Q: The target is bacterioferritin, an iron-storage protein, from Pseudomonadota. Its sequence: MAMNPRVAGFLMQALSHEMSVVQQYLTQSHLCDLWGMVDHAAYFRRESAEELEHAGQLIRHMLSLGLTPNATQLAPARPGRDLREMLLLDRQLEVDAVRLYDEALRQAQRFRDDASGQLFAALLSDEQGHLNEIDRMLAELESKGKGT

The starting design is a 71-residue minibinder: MSVEEIMEELKEYAKANLPKDVAEDLISYVENILKKLRKYGMSDENALAFLKHQLEWIKEFAKIYNKRKKQ

Folding the sequences together gives this model.
Amino acid sequence: MAMNPRVAGFLMQALSHEMSVVQQYLTQSHLCDLWGMVDHAAYFRRESAEELEHAGQLIRHMLSLGLTPNATQLAPARPGRDLREMLLLDRQLEVDAVRLYDEALRQAQRFRDDASGQLFAALLSDEQGHLNEIDRMLAELESKGKGT
Amino acid sequence: MSVEEIMEELKEYAKANLPKDVAEDLISYVENILKKLRKYGMSDENALAFLKHQLEWIKEFAKIYNKRKKQ
Repeated sequence: MAMNPRVAGFLMQALSHEMSVVQQYLTQSHLCDLWGMVDHAAYFRRESAEELEHAGQLIRHMLSLGLTPNATQLAPARPGRDLREMLLLDRQLEVDAVRLYDEALRQAQRFRDDASGQLFAALLSDEQGHLNEIDRMLAELESKGKGT
Repeated sequence: MSVEEIMEELKEYAKANLPKDVAEDLISYVENILKKLRKYGMSDENALAFLKHQLEWIKEFAKIYNKRKKQ
């Protein structure tokens, strides 16, 4: 069945976004490990793995629609200079993801693409959870008077 | 430059500029993603472009990592 160009465009954008985020979180995981911040290194590695799983879902879905996945338009990783900056940069990525998936979901619904809509809704829910976790970590960091 | 040639350049750069375990982790990530993309029909042209982006990412990673290694 022919895919709507608007929905196809969102699938391509989403894949590029997820791959960029995987690289950023993987970079941050290694930097935290280097700094001895074991719990934060584990956090970023889990987030990297989750975003990689999102990329896999997008790839599989695109192929089921006859689209060729393309991950050639990746944003450079911006890992941050310390934990606070890392989380602020990541927060912006998660805000961008929430915005992207919200619009993608609306367009899938408008064009009655239920399968893509279900995928976008699931990814939107996951990214909202990531954003909430980042906000919790930032609030904890700003109220903290002692080290990790 | 072929996909294989740029993949080899990427591996050599990572091994030369990062600790062994870090280099192996980054290489494994790139190989895993490329395998998924190629399995489902990614063209050689797109695979080459993808690997060029990955090489640039690894070079930037190495600069940041090594600068912060002794603080």

What is the site like?

A: It is mostly helical. Nonpolar target residues such as M19, L26, L31, W35 and I59 lie among polar Q23, T27, H30 and R45, beside a loop running through P69 and P79. The binder meets it with its second and third helices. Every structure and binding outcome here is computed, not measured.

Q: Round one changes L to R at position 26 and F to Y at 50. Binder L26, in helix two, touches the target's own L26, and F50, in helix three, touches target M19 and A71. Should I worry about binding?

A: Yes, it is predicted to worsen greatly. The binder shifts, R26 hydrogen-bonds to target T27, and Y50 keeps only target M19. Trading a leucine pairing for a charge may be costly, but either mutation could be responsible.

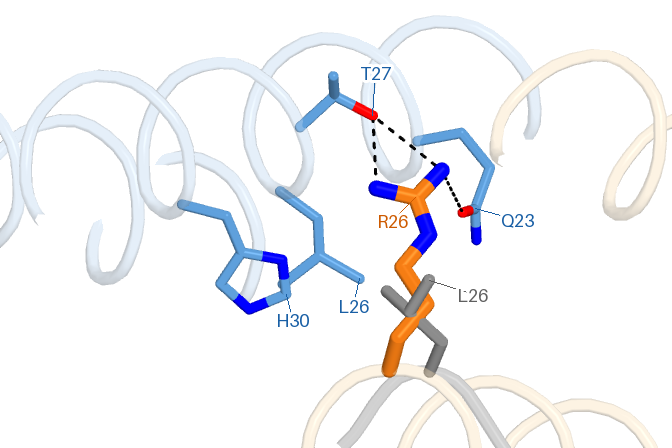
Binder L26R near target Q23, L26, T27 and H30, with the old side chain gray, the new one orange and target residues blue. Each close-up shows one of several predicted models, with close polar atoms joined by dashes; the text counts only contacts that most of the models share.

Q: Next is V to L at position 22, in helix two against target H30. Is it worth synthesizing for tighter binding?

A: No, it is predicted to bind far worse. The leucine still touches that histidine, but the binder moves, and its Y29 loses target V22 and Q23. Room here is probably tight.

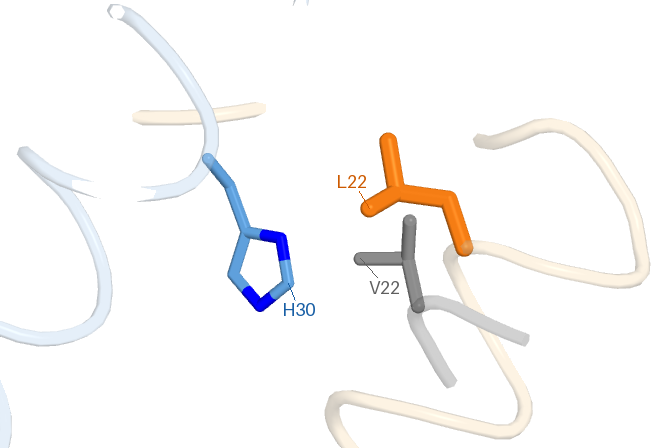
Binder V22L beside target H30.

Q: Take D to E at position 25 and Y to F at 29, both in helix two. D25 hydrogen-bonds to target H30 and forms a salt bridge with target R45. Y29 lies against target V22, Q23 and L26, hydrogen-bonding to Q23. Does the hold change?

A: Yes, the modelled hold weakens. E25 keeps the aspartate's interactions, while F29, lacking a hydroxyl, loses target Q23. That loss or glutamate's extra length could explain it.

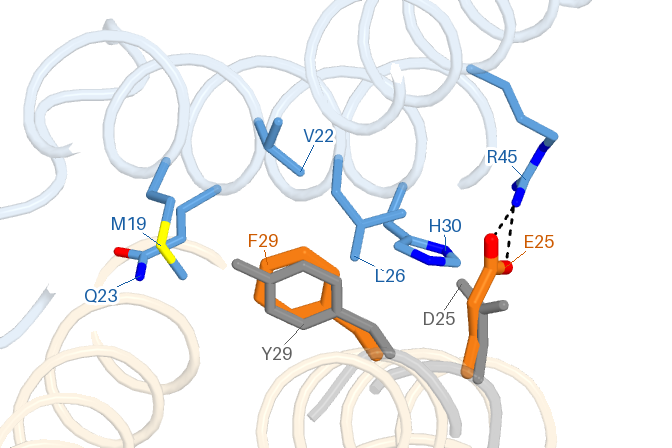
Binder Y29F and D25E with target V22, Q23, L26, H30 and R45.

Q: Does L to F at position 37, in helix two against target I59, improve or spoil binding?

A: It is predicted to improve it, so this becomes the parent. F37 still touches target I59. The larger ring may fill that nonpolar space more fully, though no new contact explains the gain.

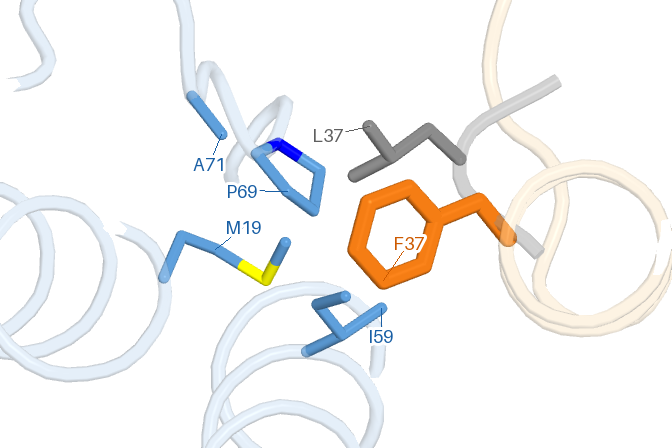
Binder L37F among target M19, I59, P69 and A71.

Q: Now F to Y at position 37, I to P at 64 and R to P at 68. F37 touches target I59. In helix three, I64 touches target L31 and P79, while R68 touches target L31 and W35 and hydrogen-bonds to the target's G80 backbone. Could this wreck binding?

A: Yes, the prediction is far worse, with no reliable bound arrangement. Proline lacks the backbone NH that a helix needs, so two probably disrupt helix three. The tyrosine cannot be judged separately.

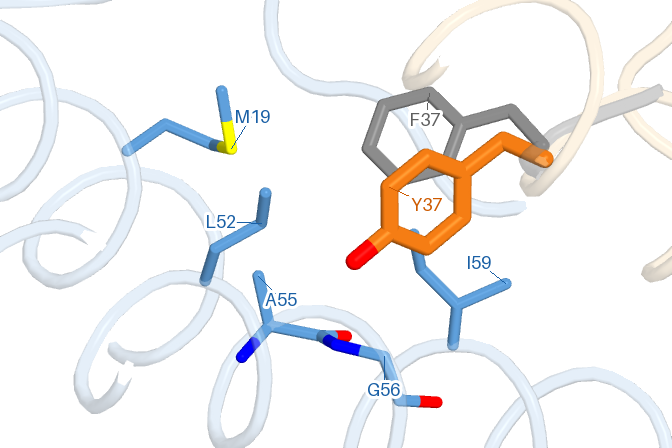
Binder F37Y, laid onto the parent's pose, near target M19, L52 and I59.

Q: Consider D to N at position 25, Q to K at 54 and K to L at 69. D25 pairs with target H30 and R45. In helix three, Q54 hydrogen-bonds to target Q23 and K69 touches target L34. Is this one worth making?

A: No, expected binding is much poorer, and the binder finds no convincing position. Asparagine cannot form the salt bridge and lysine may suit target Q23 poorly, but their effects are entangled.

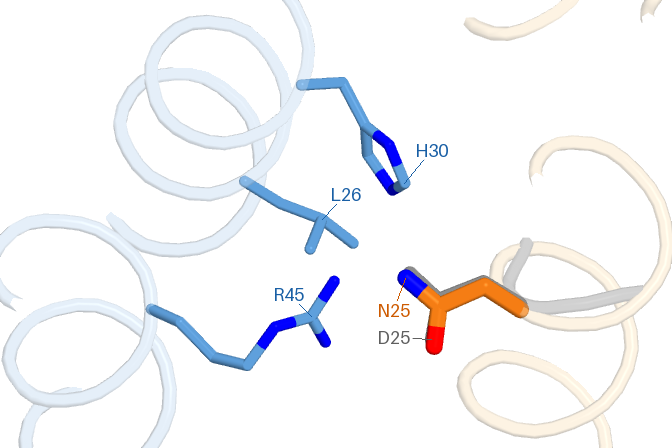
Binder D25N, laid onto the parent's pose, near target L26, H30 and R45.

Q: With A to K at position 49 and K to R at 69, in helix three against target T72 and L34 respectively, does the binder hold on differently?

A: Not really; the prediction is about the same, and the parent stays. Both keep their partners, probably because these edge positions leave long, charged side chains room to reach water.

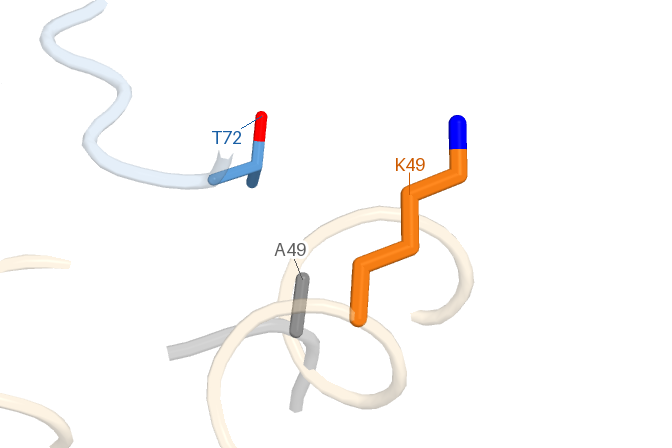
Binder A49K beside target T72.

Q: The next round has M to Q at position 42, F to V at 61 and I to A at 64. M42, in a loop, has no steady target contact. In helix three, F61 touches target T27 and H30, and I64 touches target L31 and P79. Does this help or hurt?

A: It helps predicted binding, and all three carry forward. Q42 hydrogen-bonds to target N70, V61 keeps target T27, and A64 keeps target L31. Binder F37 trades target I59 for P69, and binder F50 gains target L74. The new bond and smaller side chains may seat the binder better along the target's loop, but no single mutation can take the credit.

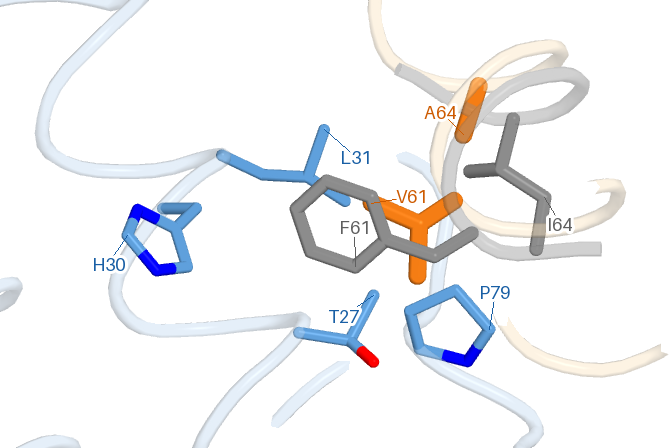
Binder F61V and I64A with target T27, H30, L31 and P79.

Q: Should I be concerned about R to L at position 68, which now touches only target W35?

A: No, it seems to leave predicted binding alone, and the parent is kept. L68 touches target L31 and W35. Leucine probably substitutes for the nonpolar stem of arginine, whose charge seems dispensable.

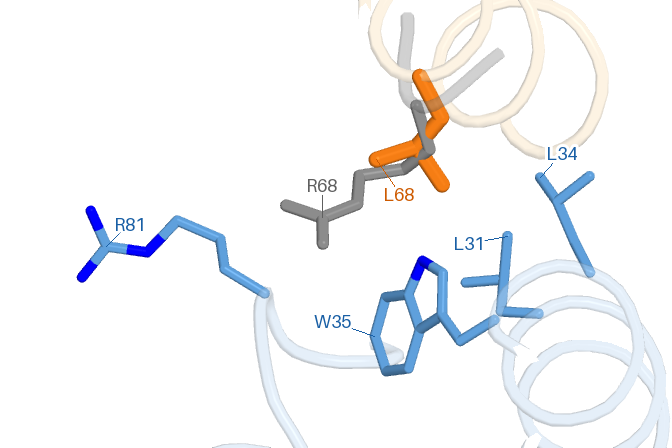
Binder R68L near target L31, L34, W35 and R81.

Q: Would V to P at position 61, against target T27, be worth synthesizing?

A: No, it is expected to bind far worse, and no trustworthy complex emerges. Proline probably distorts helix three in the midst of its binding face.

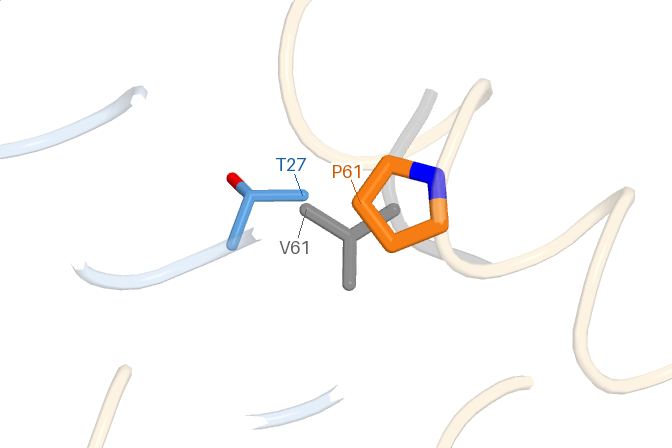
Binder V61P, laid onto the parent's pose, beside target T27.

Q: If we swap D to M at position 25, the partner of target H30 and R45, does the grip change?

A: Yes, the computed grip is much weaker. M25 still rests on target H30, but the hydrogen bond and salt bridge are gone. Since this mutation comes alone, it suggests that those polar interactions matter.

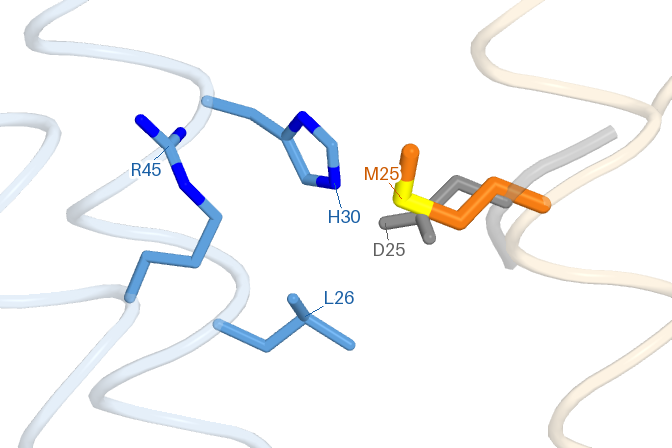
Binder D25M near target L26, H30 and R45.

Q: Next come L to N at position 26, N to F at 46 and R to W at 68. The old residues touch target L26, N70 and W35 respectively, with N46 sitting in helix three. Is binding improved or spoiled?

A: It is badly spoiled in the prediction. N26 hydrogen-bonds to target Q23 but abandons target L26. F46 touches target N70 and A71, and W68 stays on target W35. As in round one, the lost leucine pairing is a suspect, though the added rings could contribute.

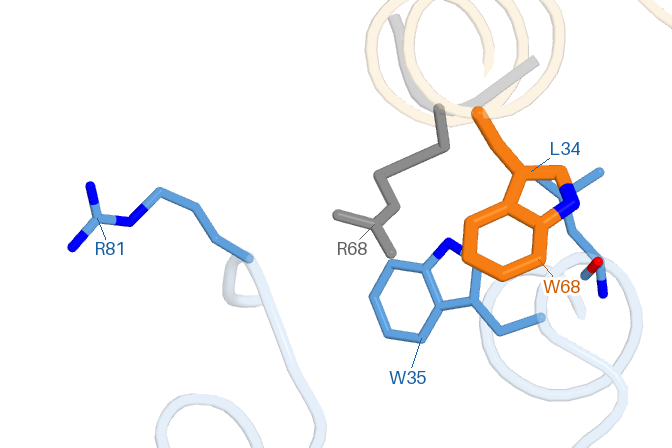
Binder R68W near target L34, W35 and R81.

Q: Helix two gets V to A at position 22, L to V at 26 and Y to A at 40. V22 touches target H30, L26 touches target L26, and Y40 touches target I59 and L63. Is binding at risk?

A: Yes, it is predicted to drop sharply. A22 keeps target H30, V26 only grazes target L26, and A40 touches target L63 and P69 but loses I59. Shrinking all three probably leaves the interface underfilled.

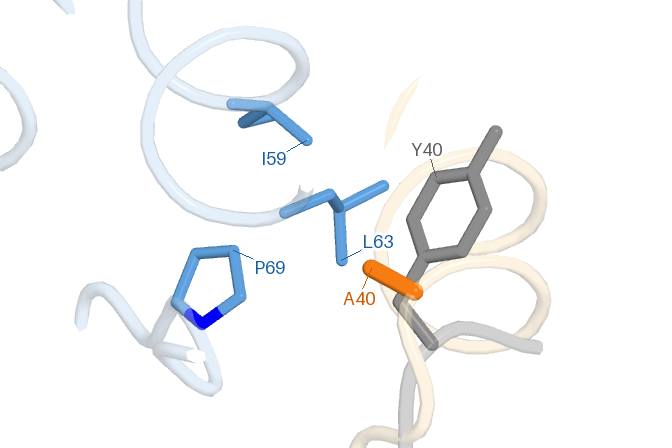
Binder Y40A near target I59, L63 and P69.

Q: What about I to M at position 33 and E to T at 60? I33, in helix two, touches target M19, and E60, in helix three, has no steady partner. Is that worth making?

A: Likely so: predicted binding improves, and this becomes the parent. M33 keeps target M19, T60 touches target P79, and binder F50 regains target M19. Flexible methionine may pack more comfortably, and threonine's methyl group may suit the proline ring, but neither is tried alone.

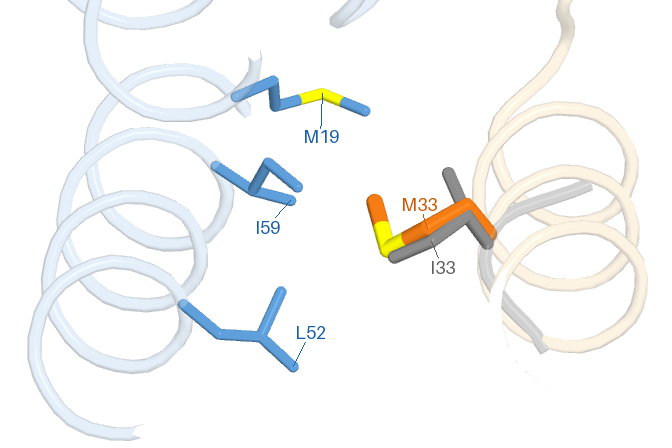
Binder I33M near target M19, L52 and I59.

Q: Does L to V at position 10, in helix one with no steady target contact, alter the hold?

A: Not really; it is computed to be much the same, so the parent stands. V10 also stays off the target, which probably explains the indifference, although binder Y29 picks up a hydrogen bond to target Q23.

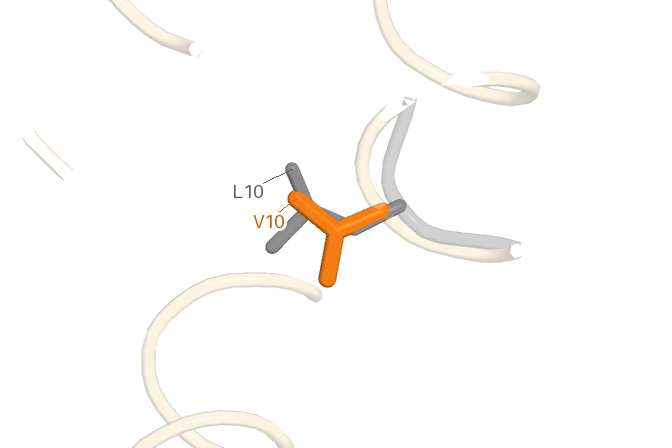
Binder L10V, with no target residue close enough to be drawn.

Q: Then there is D to T at position 25, F to A at 50 and V to T at 61. D25 pairs with target H30 and R45, F50 touches target M19 and L74, and V61 touches target T27. Better or worse?

A: Predicted binding is worse. T61 adds a hydrogen bond to target T27, but T25 merely leans on target H30, A50 just brushes target A71 and T72, and binder Q42 loses its bond to target N70. The losses probably outweigh the gain.

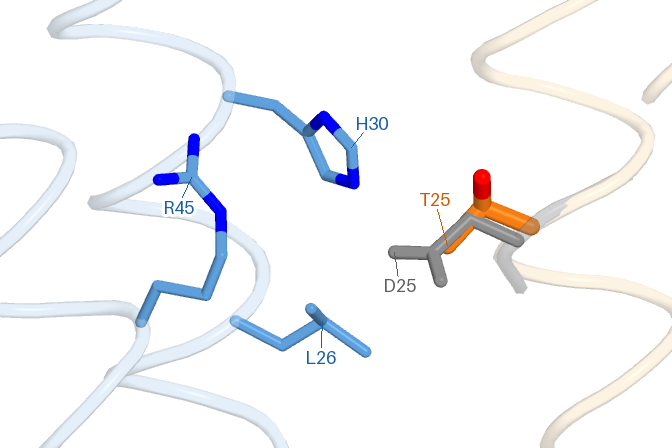
Binder D25T near target L26, H30 and R45.

Q: Which design is best overall?

A: The round fourteen design, carrying I33M, L37F, M42Q, E60T, F61V and I64A. It is predicted to bind far better than the start, with a confidently modelled interface. Its sequence: MSVEEIMEELKEYAKANLPKDVAEDLISYVENMLKKFRKYGQSDENALAFLKHQLEWIKTVAKAYNKRKKQ

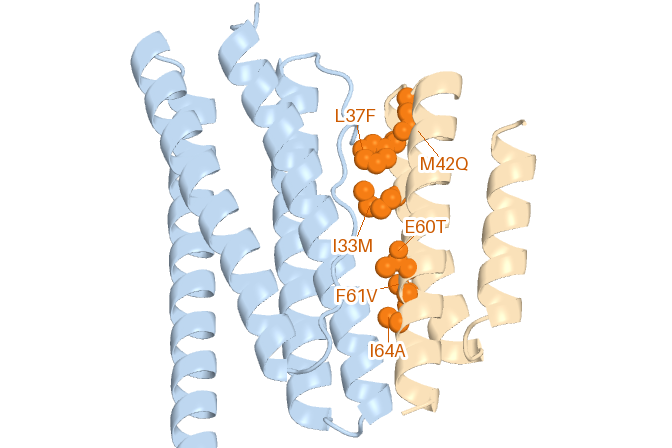
The whole final complex, with the target pale blue, the binder pale orange and side chains that differ from the start as orange spheres.

Q: So what does this target want from a binder?

A: The predictions favor aspartate at binder position 25 for target H30 and R45, and compact valine at 22 against that histidine. They favor phenylalanine at 37, which ends up against target L15, M19 and loop residues P69 to A71.

Evidence from combined mutations supports leucine at 26 against target L26, tyrosines at 29 and 40, and nonpolar M33 and F50 around target M19. It also supports Q42 for target N70, and small side chains at 60, 61 and 64 facing target T27, L31 and P79. Binder Q54 and W57 hydrogen-bond to target Q23 and T27 respectively, though their individual worth is untested.

Binder positions 10, 49, 68 and 69 appear to tolerate some change. The predictions argue against proline in helix three, extra bulk at 22 and losing the charge at 25, and less directly against a polar or shorter side chain at 26.